Point mutations in a nanobody designed against an ASCH domain-containing protein from Nostocales

Target sequence: MIMFENILMLSIKPKYAAMILSGEKKVELRRVRTRLKHGDLVLVYVSSPIKALVATFQVDNIVQSEIKAIPKDLNDFWTRIENIAGISCHEYKTYYNNASTIVAIFIKNLKELNDPIELETLRATIPRFQPPQSYRYLKHSEIQLFESLIQDISVISPTKK

Starting nanobody sequence: QVQLVESGGGLVQAGGSLRLSCAASGRTSSIFNMGWFRQAPGKEREFVAAIFLYGDLTYYADSVKGRFTISRDNAKNTVYLQMNSLKPEDTAVYYCAASKLFSALTSVSDANYWGQGTQVTVSS

The predicted pose of the binder on its target:
Amino acid sequence: MIMFENILMLSIKPKYAAMILSGEKKVELRRVRTRLKHGDLVLVYVSSPIKALVATFQVDNIVQSEIKAIPKDLNDFWTRIENIAGISCHEYKTYYNNASTIVAIFIKNLKELNDPIELETLRATIPRFQPPQSYRYLKHSEIQLFESLIQDISVISPTKK
Amino acid sequence: QVQLVESGGGLVQAGGSLRLSCAASGRTSSIFNMGWFRQAPGKEREFVAAIFLYGDLTYYADSVKGRFTISRDNAKNTVYLQMNSLKPEDTAVYYCAASKLFSALTSVSDANYWGQGTQVTVSS
């Protein structure tokens, strides 16, 4: 039994979620600082047109650093992650153009739900549920509901379809 | 429930080309990957190619890279396999498959739905 004080729901575009779940992408890149630390639980919410919770993972490591005005700092970090970032060098440089902060969330204990939990189901189950635009932390009132919901869904029922 | 219907198989001479089609119907919003597997007589069904339906992610078996191209037409809920430079070793029944998972559909165990299969025969 694992009890989490803070759970982050992360909105990810369909392509990058698929790359994470296929093992091609092992780090998620962002530009806004988080409170995440090693071992924290992250819920993967896939944005439009999917609009569903599809996976969970735990933070293996997190890097949060100010980007200096010198491109060499970005190039140095890229060389460390290029094989696992799931994006091209061009996409990486474009994403951090004009950014002040780099956030890199390294992924461990990735678990794909056997059935995605669609937004309609989330709203029907969780009072006043709001999906993340980029990310958000679950409220205390949501945490136990999500833990129960994930446990129920992660057990496949082969007779339902 | 998702139904998959293949078409486009046939007899072709070595070096020739064929294009397979797989039309999906039913609850197609519940699948995220489609692909092709093949089975030659006396052999296990093996992965050929797969495509993620909500992006430009494609996957190929080493034996077909550079010769086969998988593509999709979302308006028609249809996936295609363009097979070029065909060899006698490509002779098999080709099966369309679909998966309810985001992870790549590269193993038989990943598939939730199968088509009936279409025969491809490549003569010398």

The site on the target combines a helical stretch from Pro14 to Ser22, strand residues Val46 and Val54, and loop residues Glu24, Pro49, Ile50 and Glu112 to Pro116. It offers a largely nonpolar surface along with several acidic side chains. Residues are numbered sequentially along each chain, not by an antibody scheme. All structures and outcomes here are computed, and none has been checked by experiment. Each step mutates the working design, meaning the best nanobody so far, and is compared with it.

Step 1 combines F32V in CDR1 with L57W in CDR2. Phe32 lies against target Ile50 and Pro116, and Leu57 against target Lys15, Ala18 and Met19. The variant is predicted to bind worse. Val32 no longer reaches Pro116, while Trp57 gives up Lys15 and hydrogen-bonds to target Glu24. The nanobody shifts, gaining contacts that include a salt bridge from its Arg27 to target Glu118, but CDR3 loses its hold on target Asp115 and Ser22. The new contacts apparently do not make up for the old, and the starting design is retained.

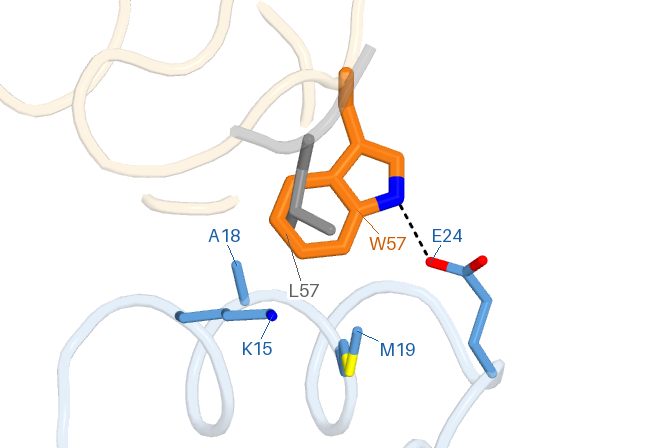
L57W is shown with target Lys15, Ala18, Met19 and Glu24, with the old side chain gray, the new one orange and target residues blue. The close-ups each come from a single predicted structure, whose polar contacts are dashed; the text follows the consensus of the predictions, so the two can differ.

Step 2 makes K100R in CDR3, where Lys100 forms a salt bridge with target Asp115. Predicted affinity is essentially unchanged. Arginine keeps the bridge, and neighboring Leu101 picks up target Asn114. Either positive side chain seems to serve, and the lysine stays.

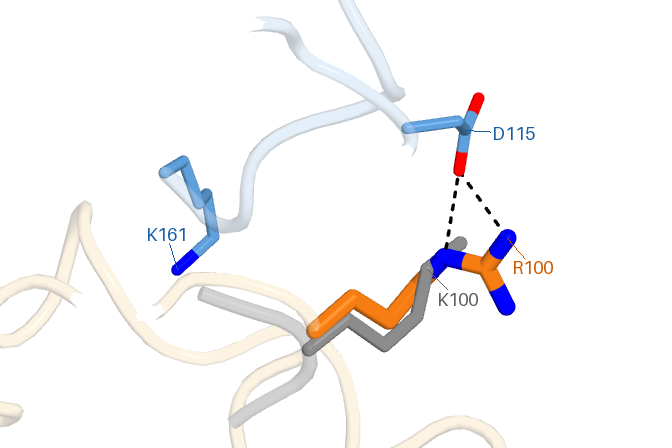
K100R is shown with target Asp115 and Lys161.

Step 3 pairs F32Y with S103G in CDR3. Phe32 contacts target Ile50 and Pro116, while Ser103 rests on target Leu21 and hydrogen-bonds to Glu112 through both backbone and side chain. The pair is predicted to be advantageous and enters the working design. Tyr32 keeps the same partners, Gly103 only grazes the target, and nanobody Ala104 loses its backbone hydrogen bond to target Ser22. These contacts do not explain the gain, and neither mutation can be credited alone.

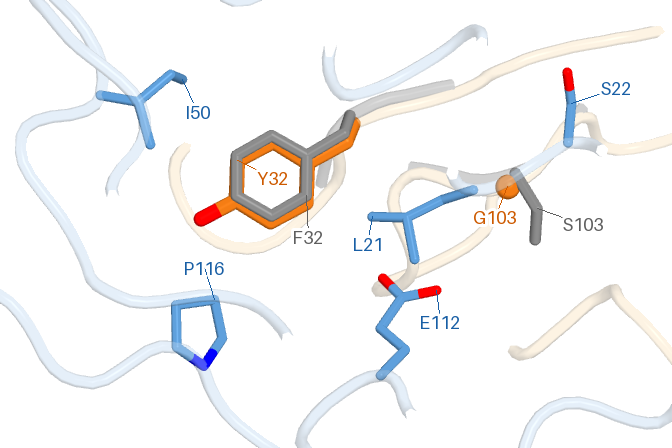
S103G and F32Y are shown with target Leu21, Ser22, Ile50, Glu112 and Pro116.

Step 4 introduces L101V at a CDR3 residue that leans on target Glu112. Predicted affinity falls, so Leu101 remains. Valine still touches Glu112, but nanobody Tyr59 stops packing against target Glu24. A shorter side chain that branches close to the backbone may seat the loop differently.

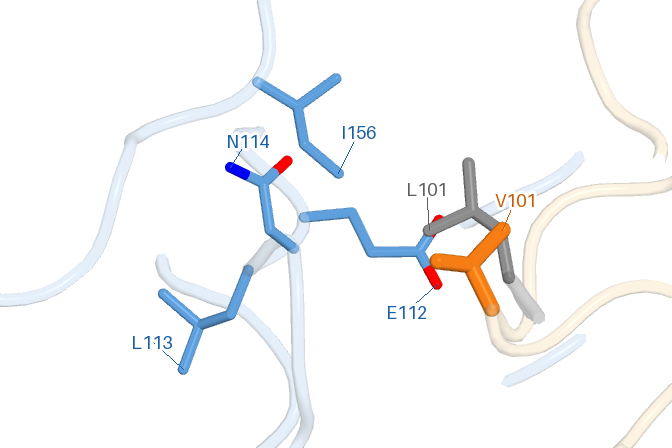
L101V is shown with target Glu112, Leu113 and Asn114.

Step 5 makes Y59N in CDR2. Tyr59 both packs against target Glu24 and hydrogen-bonds to it. The mutation is predicted to be severely damaging and is discarded. Asn59 makes no lasting contact, and the nanobody moves on the target. Asparagine can form hydrogen bonds but probably lacks the reach needed here.

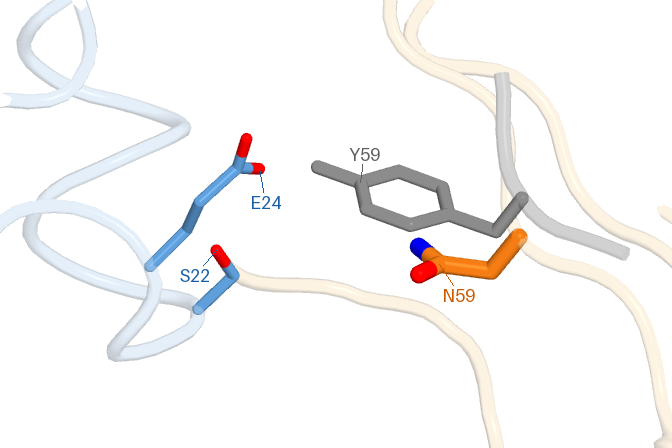
Y59N is shown with target Ser22 and Glu24.

Step 6 combines F52Y in CDR2 with G103L. Phe52 sits on target Pro14 and Ala18, and Gly103 lies only loosely near target Leu21, Ser22 and Glu112. This variant is predicted to bind far worse and is dropped. No reliable pose emerges, so its contacts cannot be read. An added hydroxyl could be unwelcome against the nonpolar helix face, but the two mutations cannot be separated.

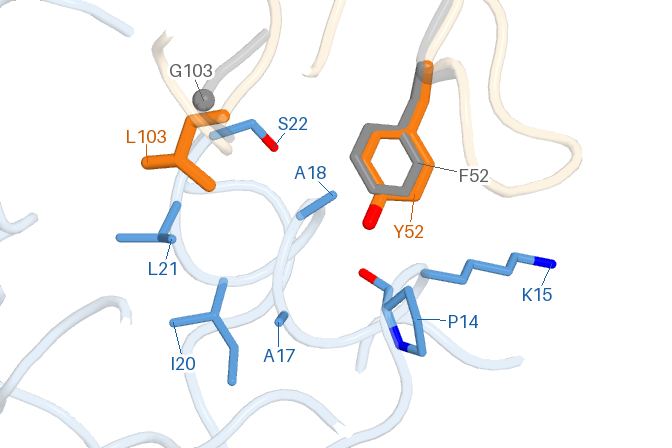
G103L and F52Y are laid onto the earlier design's pose, with target Pro14, Ala18, Leu21 and Ser22.

Step 7 makes L57V, where the leucine now rests on target Lys15 and Met19. The change is computed to be unfavorable, and leucine is kept. Valine touches the same residues, but nanobody Tyr59 loses its hydrogen bond to target Glu24 and nanobody Phe102 loses target Ala18. The longer leucine may help hold the surrounding residues in register with the helix.

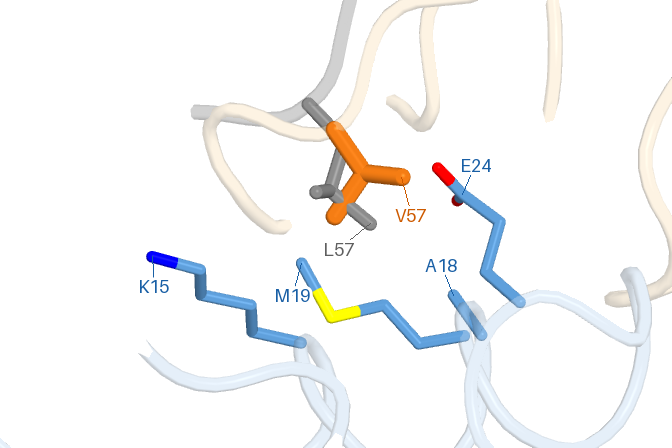
L57V is shown with target Lys15, Ala18, Met19 and Glu24.

Step 8 changes CDR2 with F52L and Y54R. Phe52 covers target Pro14 and Ala18, and Tyr54 covers target Pro49 and Ile50. Predicted affinity falls sharply, and neither mutation is kept. The complex has no dependable pose. Plausibly this nonpolar surface suits flat rings better than a smaller aliphatic group and a charge, though either mutation could dominate.

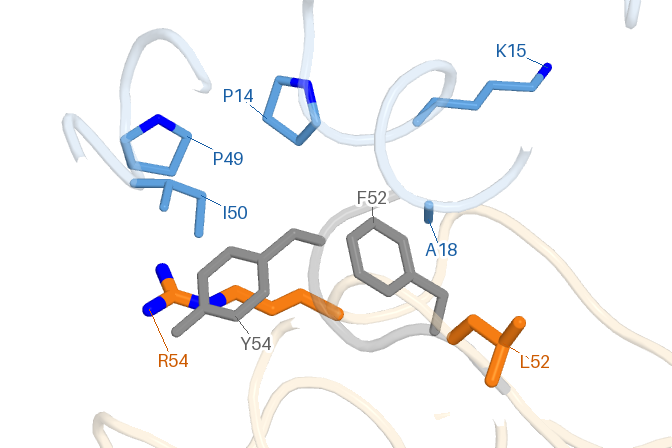
Y54R and F52L are laid onto the earlier design's pose, with target Pro14, Ala18, Pro49 and Ile50.

Step 9 places Y59S at the tyrosine that engages target Glu24. The result is computed to be strongly unfavorable, so Tyr59 stays. Serine finds no stable partner, although nanobody Phe102 gains target Pro14 and Ala17. Together with step 5, this suggests that a hydroxyl is of little use without the ring that carries it out to the glutamate.

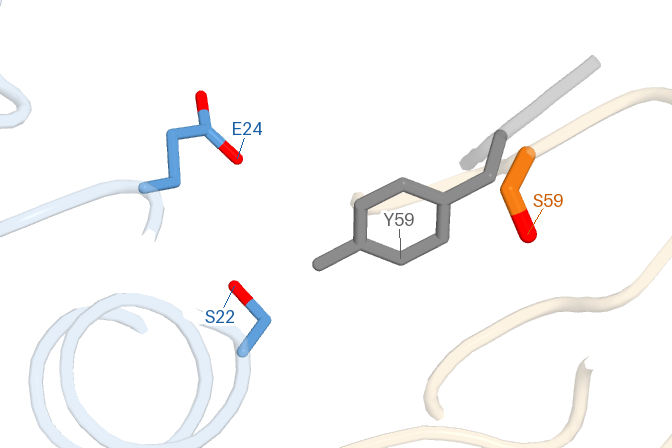
Y59S is shown with target Ser22 and Glu24.

Step 10 combines L101G and F102L in CDR3. Leu101 contacts target Glu112. Phe102 nestles among target Ala18, Leu21, Val46, Ile50 and Val54, and its backbone hydrogen-bonds to Glu112. The pair is predicted to be damaging and is set aside. Gly101 scarcely meets Glu112, and Leu102 retains only Leu21, Val54 and the backbone bond. Reduced packing is a likely cause, but this step alone cannot assign it to either mutation.

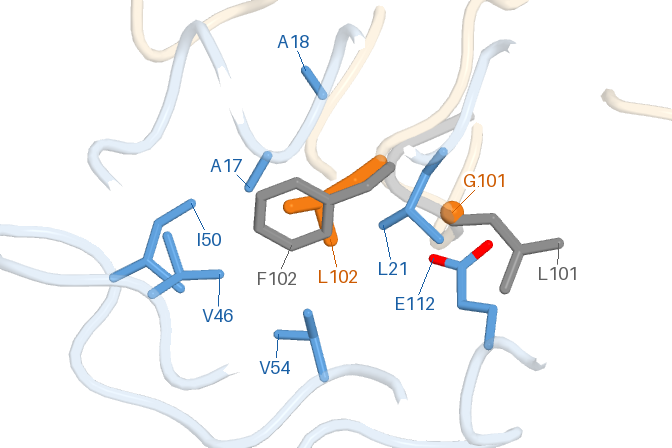
F102L and L101G are shown with target Ala18, Leu21, Val46, Ile50, Val54 and Glu112.

Step 11 pairs Y54T with Y59I, replacing the tyrosines that contact target Pro49 and Ile50 and target Glu24, respectively. The variant is predicted to bind much worse, and the working design is unchanged. Its placement on the target is too uncertain to describe. Since losing Tyr59 alone is very costly in the earlier predictions, this says little about Thr54.

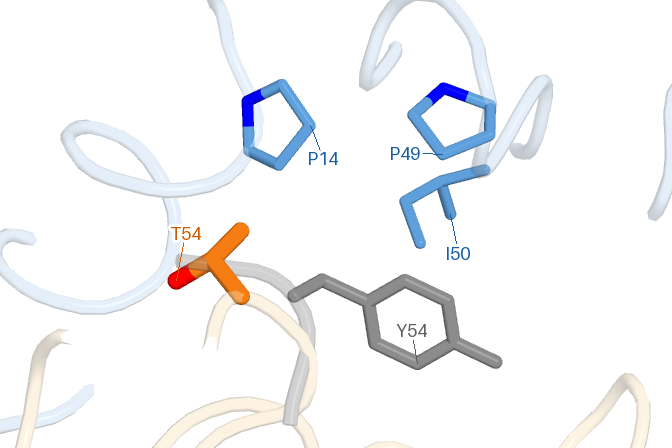
Y54T is shown with target Pro14, Pro49 and Ile50.

Step 12 makes G103I, where glycine just brushes target Leu21, Ser22 and Glu112. It is predicted to be tolerated, with no clear gain, and is not adopted. Ile103 packs against Leu21 and bonds to Glu112 through its backbone. Nanobody Ala104 regains its bond to target Ser22, and Phe102 adds target Ala17. The position seems to have room for bulk, so size at 103 is a doubtful explanation for step 6.

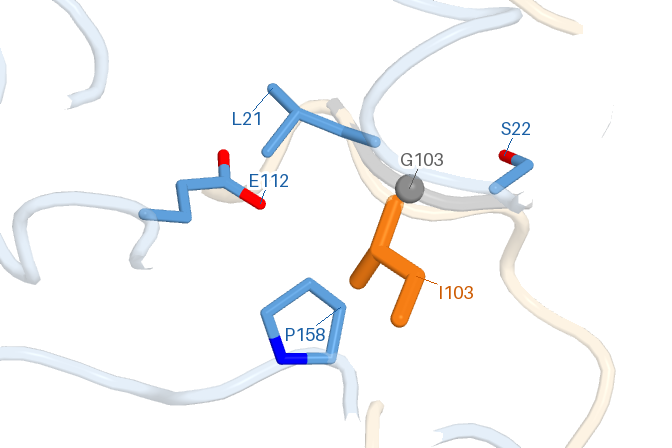
G103I is shown with target Leu21, Ser22 and Glu112.

Step 13 combines S29D in CDR1 with L101K. Ser29 has no persistent contact, and Leu101 lies on target Glu112. Predicted affinity holds about level, and neither mutation is carried forward. Asp29 stays off the target, while Lys101 packs against Glu112 and Asn114. The long hydrocarbon stem of lysine may stand in for leucine.

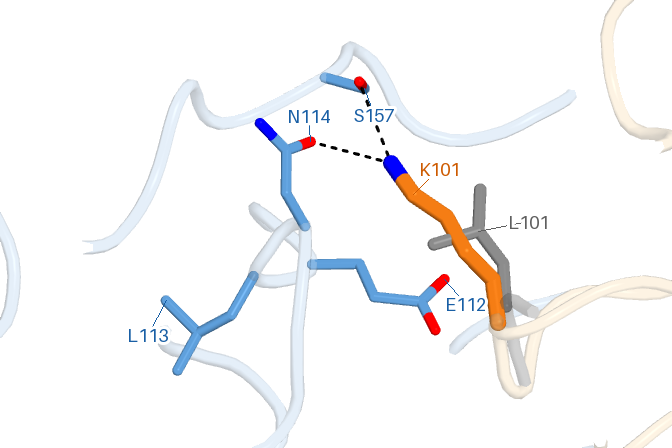
L101K is shown with target Glu112, Leu113 and Asn114.

Step 14 makes F102L alone, at the residue surrounded by target Ala18, Leu21, Val46, Ile50 and Val54. Predicted affinity rises, and Leu102 joins the working design. Leucine gives up Ala18 but keeps the other nonpolar partners and the backbone bond to target Glu112. It may fit this aliphatic pocket more comfortably than a rigid ring. Because step 10 differs only by L101G, the loss there points to the glycine.

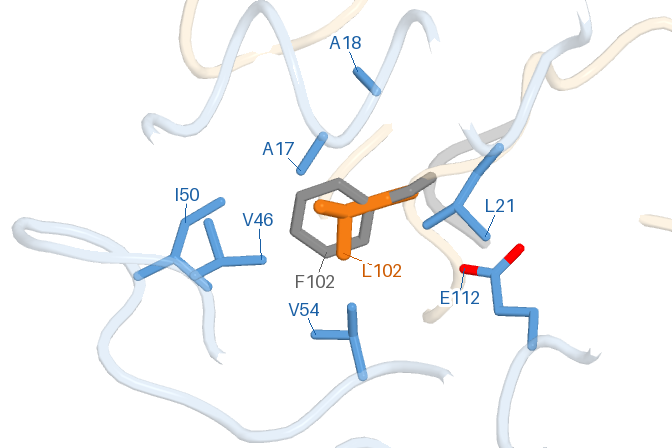
F102L is shown with target Ala18, Leu21, Val46, Ile50, Val54 and Glu112.

Step 15 pairs F52P with G103A. Phe52 contacts target Pro14 and Ala18, and the Gly103 backbone now hydrogen-bonds to target Glu112. The combination is computed to be unfavorable and is not kept. Ala103 preserves that bond and adds target Leu21, but Pro52 makes no consistent contact. Nanobody Leu57 slides from target Lys15 and Ala18 toward Glu24, while nanobody Tyr54 and Leu102 pick up Pro14 and Ala18, respectively. Loss of the ring is the likelier cause, since position 103 accepts even isoleucine.

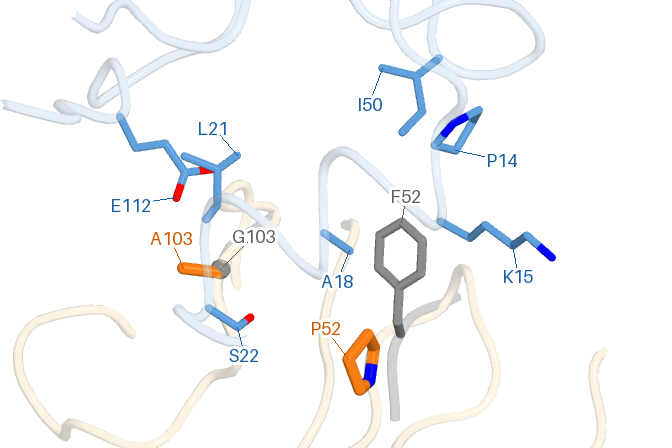
G103A and F52P are shown with target Pro14, Ala18, Leu21 and Glu112.

Step 16 repeats K100R in the current working design, where Lys100 still pairs with target Asp115. The swap is again predicted to be neutral, and lysine remains. Arginine forms the same salt bridge, suggesting that the charge matters more than the group carrying it.

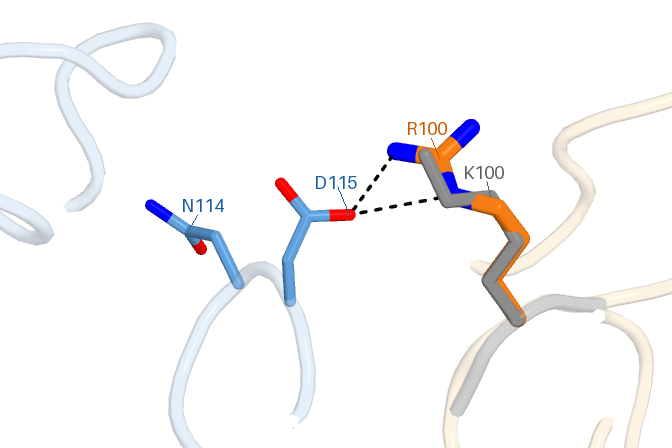
K100R is shown with target Asn114 and Asp115.

Step 17 combines S99R and G103S in CDR3. Ser99 has no regular contact, and Gly103 bonds to target Glu112 through its backbone. The variant is predicted to bind better and becomes the working design. Ser103 recovers its packing on target Leu21 and its side-chain hydrogen bond to Glu112. Arg99 only skims Glu112, and nanobody Leu101 loses a contact with target Asn114. The restored bond and the added positive charge near an acidic loop could each contribute.

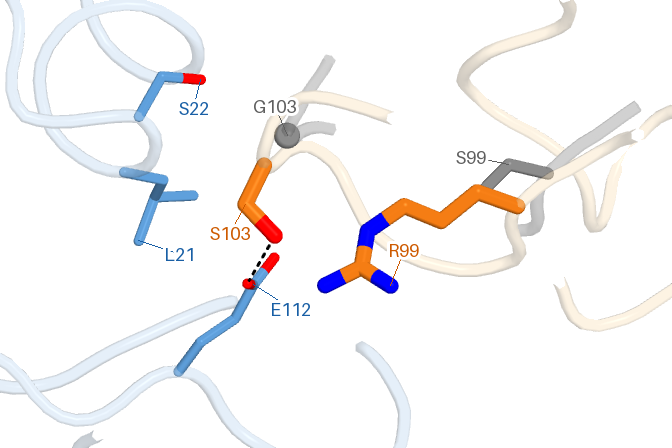
G103S and S99R are shown with target Leu21, Ser22 and Glu112.

Step 18 pairs Y54Q with R99S. Tyr54 rests on target Pro49 and Ile50, and Arg99 lightly touches target Glu112. Predicted affinity falls, and both mutations are rejected. Gln54 keeps the same partners, while Ser99 is out of contact. Nanobody Tyr32 loses target Pro116, and Leu101 regains target Asn114. Poorer nonpolar packing, the lost charge, or both may be responsible.

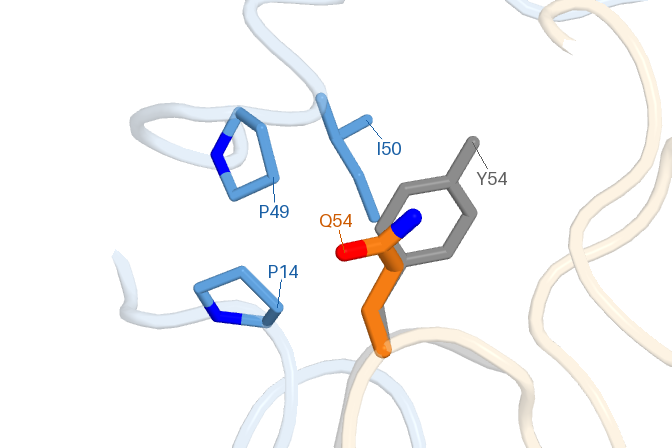
Y54Q is shown with target Pro14, Pro49 and Ile50.

The best design overall is that of step 17, which differs from the start by F32Y, S99R and F102L, with position 103 back at serine. It is predicted to bind far better than the starting nanobody, and its interface is modelled with confidence.

Final nanobody sequence: QVQLVESGGGLVQAGGSLRLSCAASGRTSSIYNMGWFRQAPGKEREFVAAIFLYGDLTYYADSVKGRFTISRDNAKNTVYLQMNSLKPEDTAVYYCAARKLLSALTSVSDANYWGQGTQVTVSS

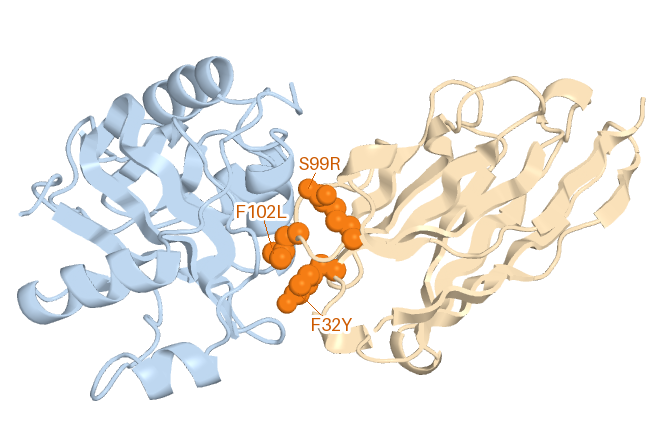
The final complex is shown with the target pale blue, the nanobody pale orange and the side chains that differ from the start as orange spheres.

Against this target, the predictions favor a nanobody that covers the nonpolar surface and meets the acidic residues with hydrogen bonds and positive charge. In CDR2, the clearest preference is for Tyr59, whose ring and hydroxyl reach target Glu24. Leucine is preferred over valine at 57, against target Lys15 and Met19. The predictions also favor keeping aromatic rings at 52 (phenylalanine, on target Pro14 and Ala18), 54 (on Pro49 and Ile50) and 32 (on Ile50 and Pro116), although these positions are only ever changed alongside another mutation.

In CDR3, they favor leucine over phenylalanine at 102, in the pocket formed by target Leu21, Val46, Ile50 and Val54, with its backbone bonded to Glu112. Position 100 suits lysine or arginine opposite target Asp115, and position 101 suits a long side chain such as leucine or lysine. Position 103 is permissive, and the best design pairs serine there with Arg99, their separate contributions unresolved. The predictions argue against short side chains at 59, valine at 57, valine or glycine at 101, and mutation pairs that replace Phe52 or Tyr54.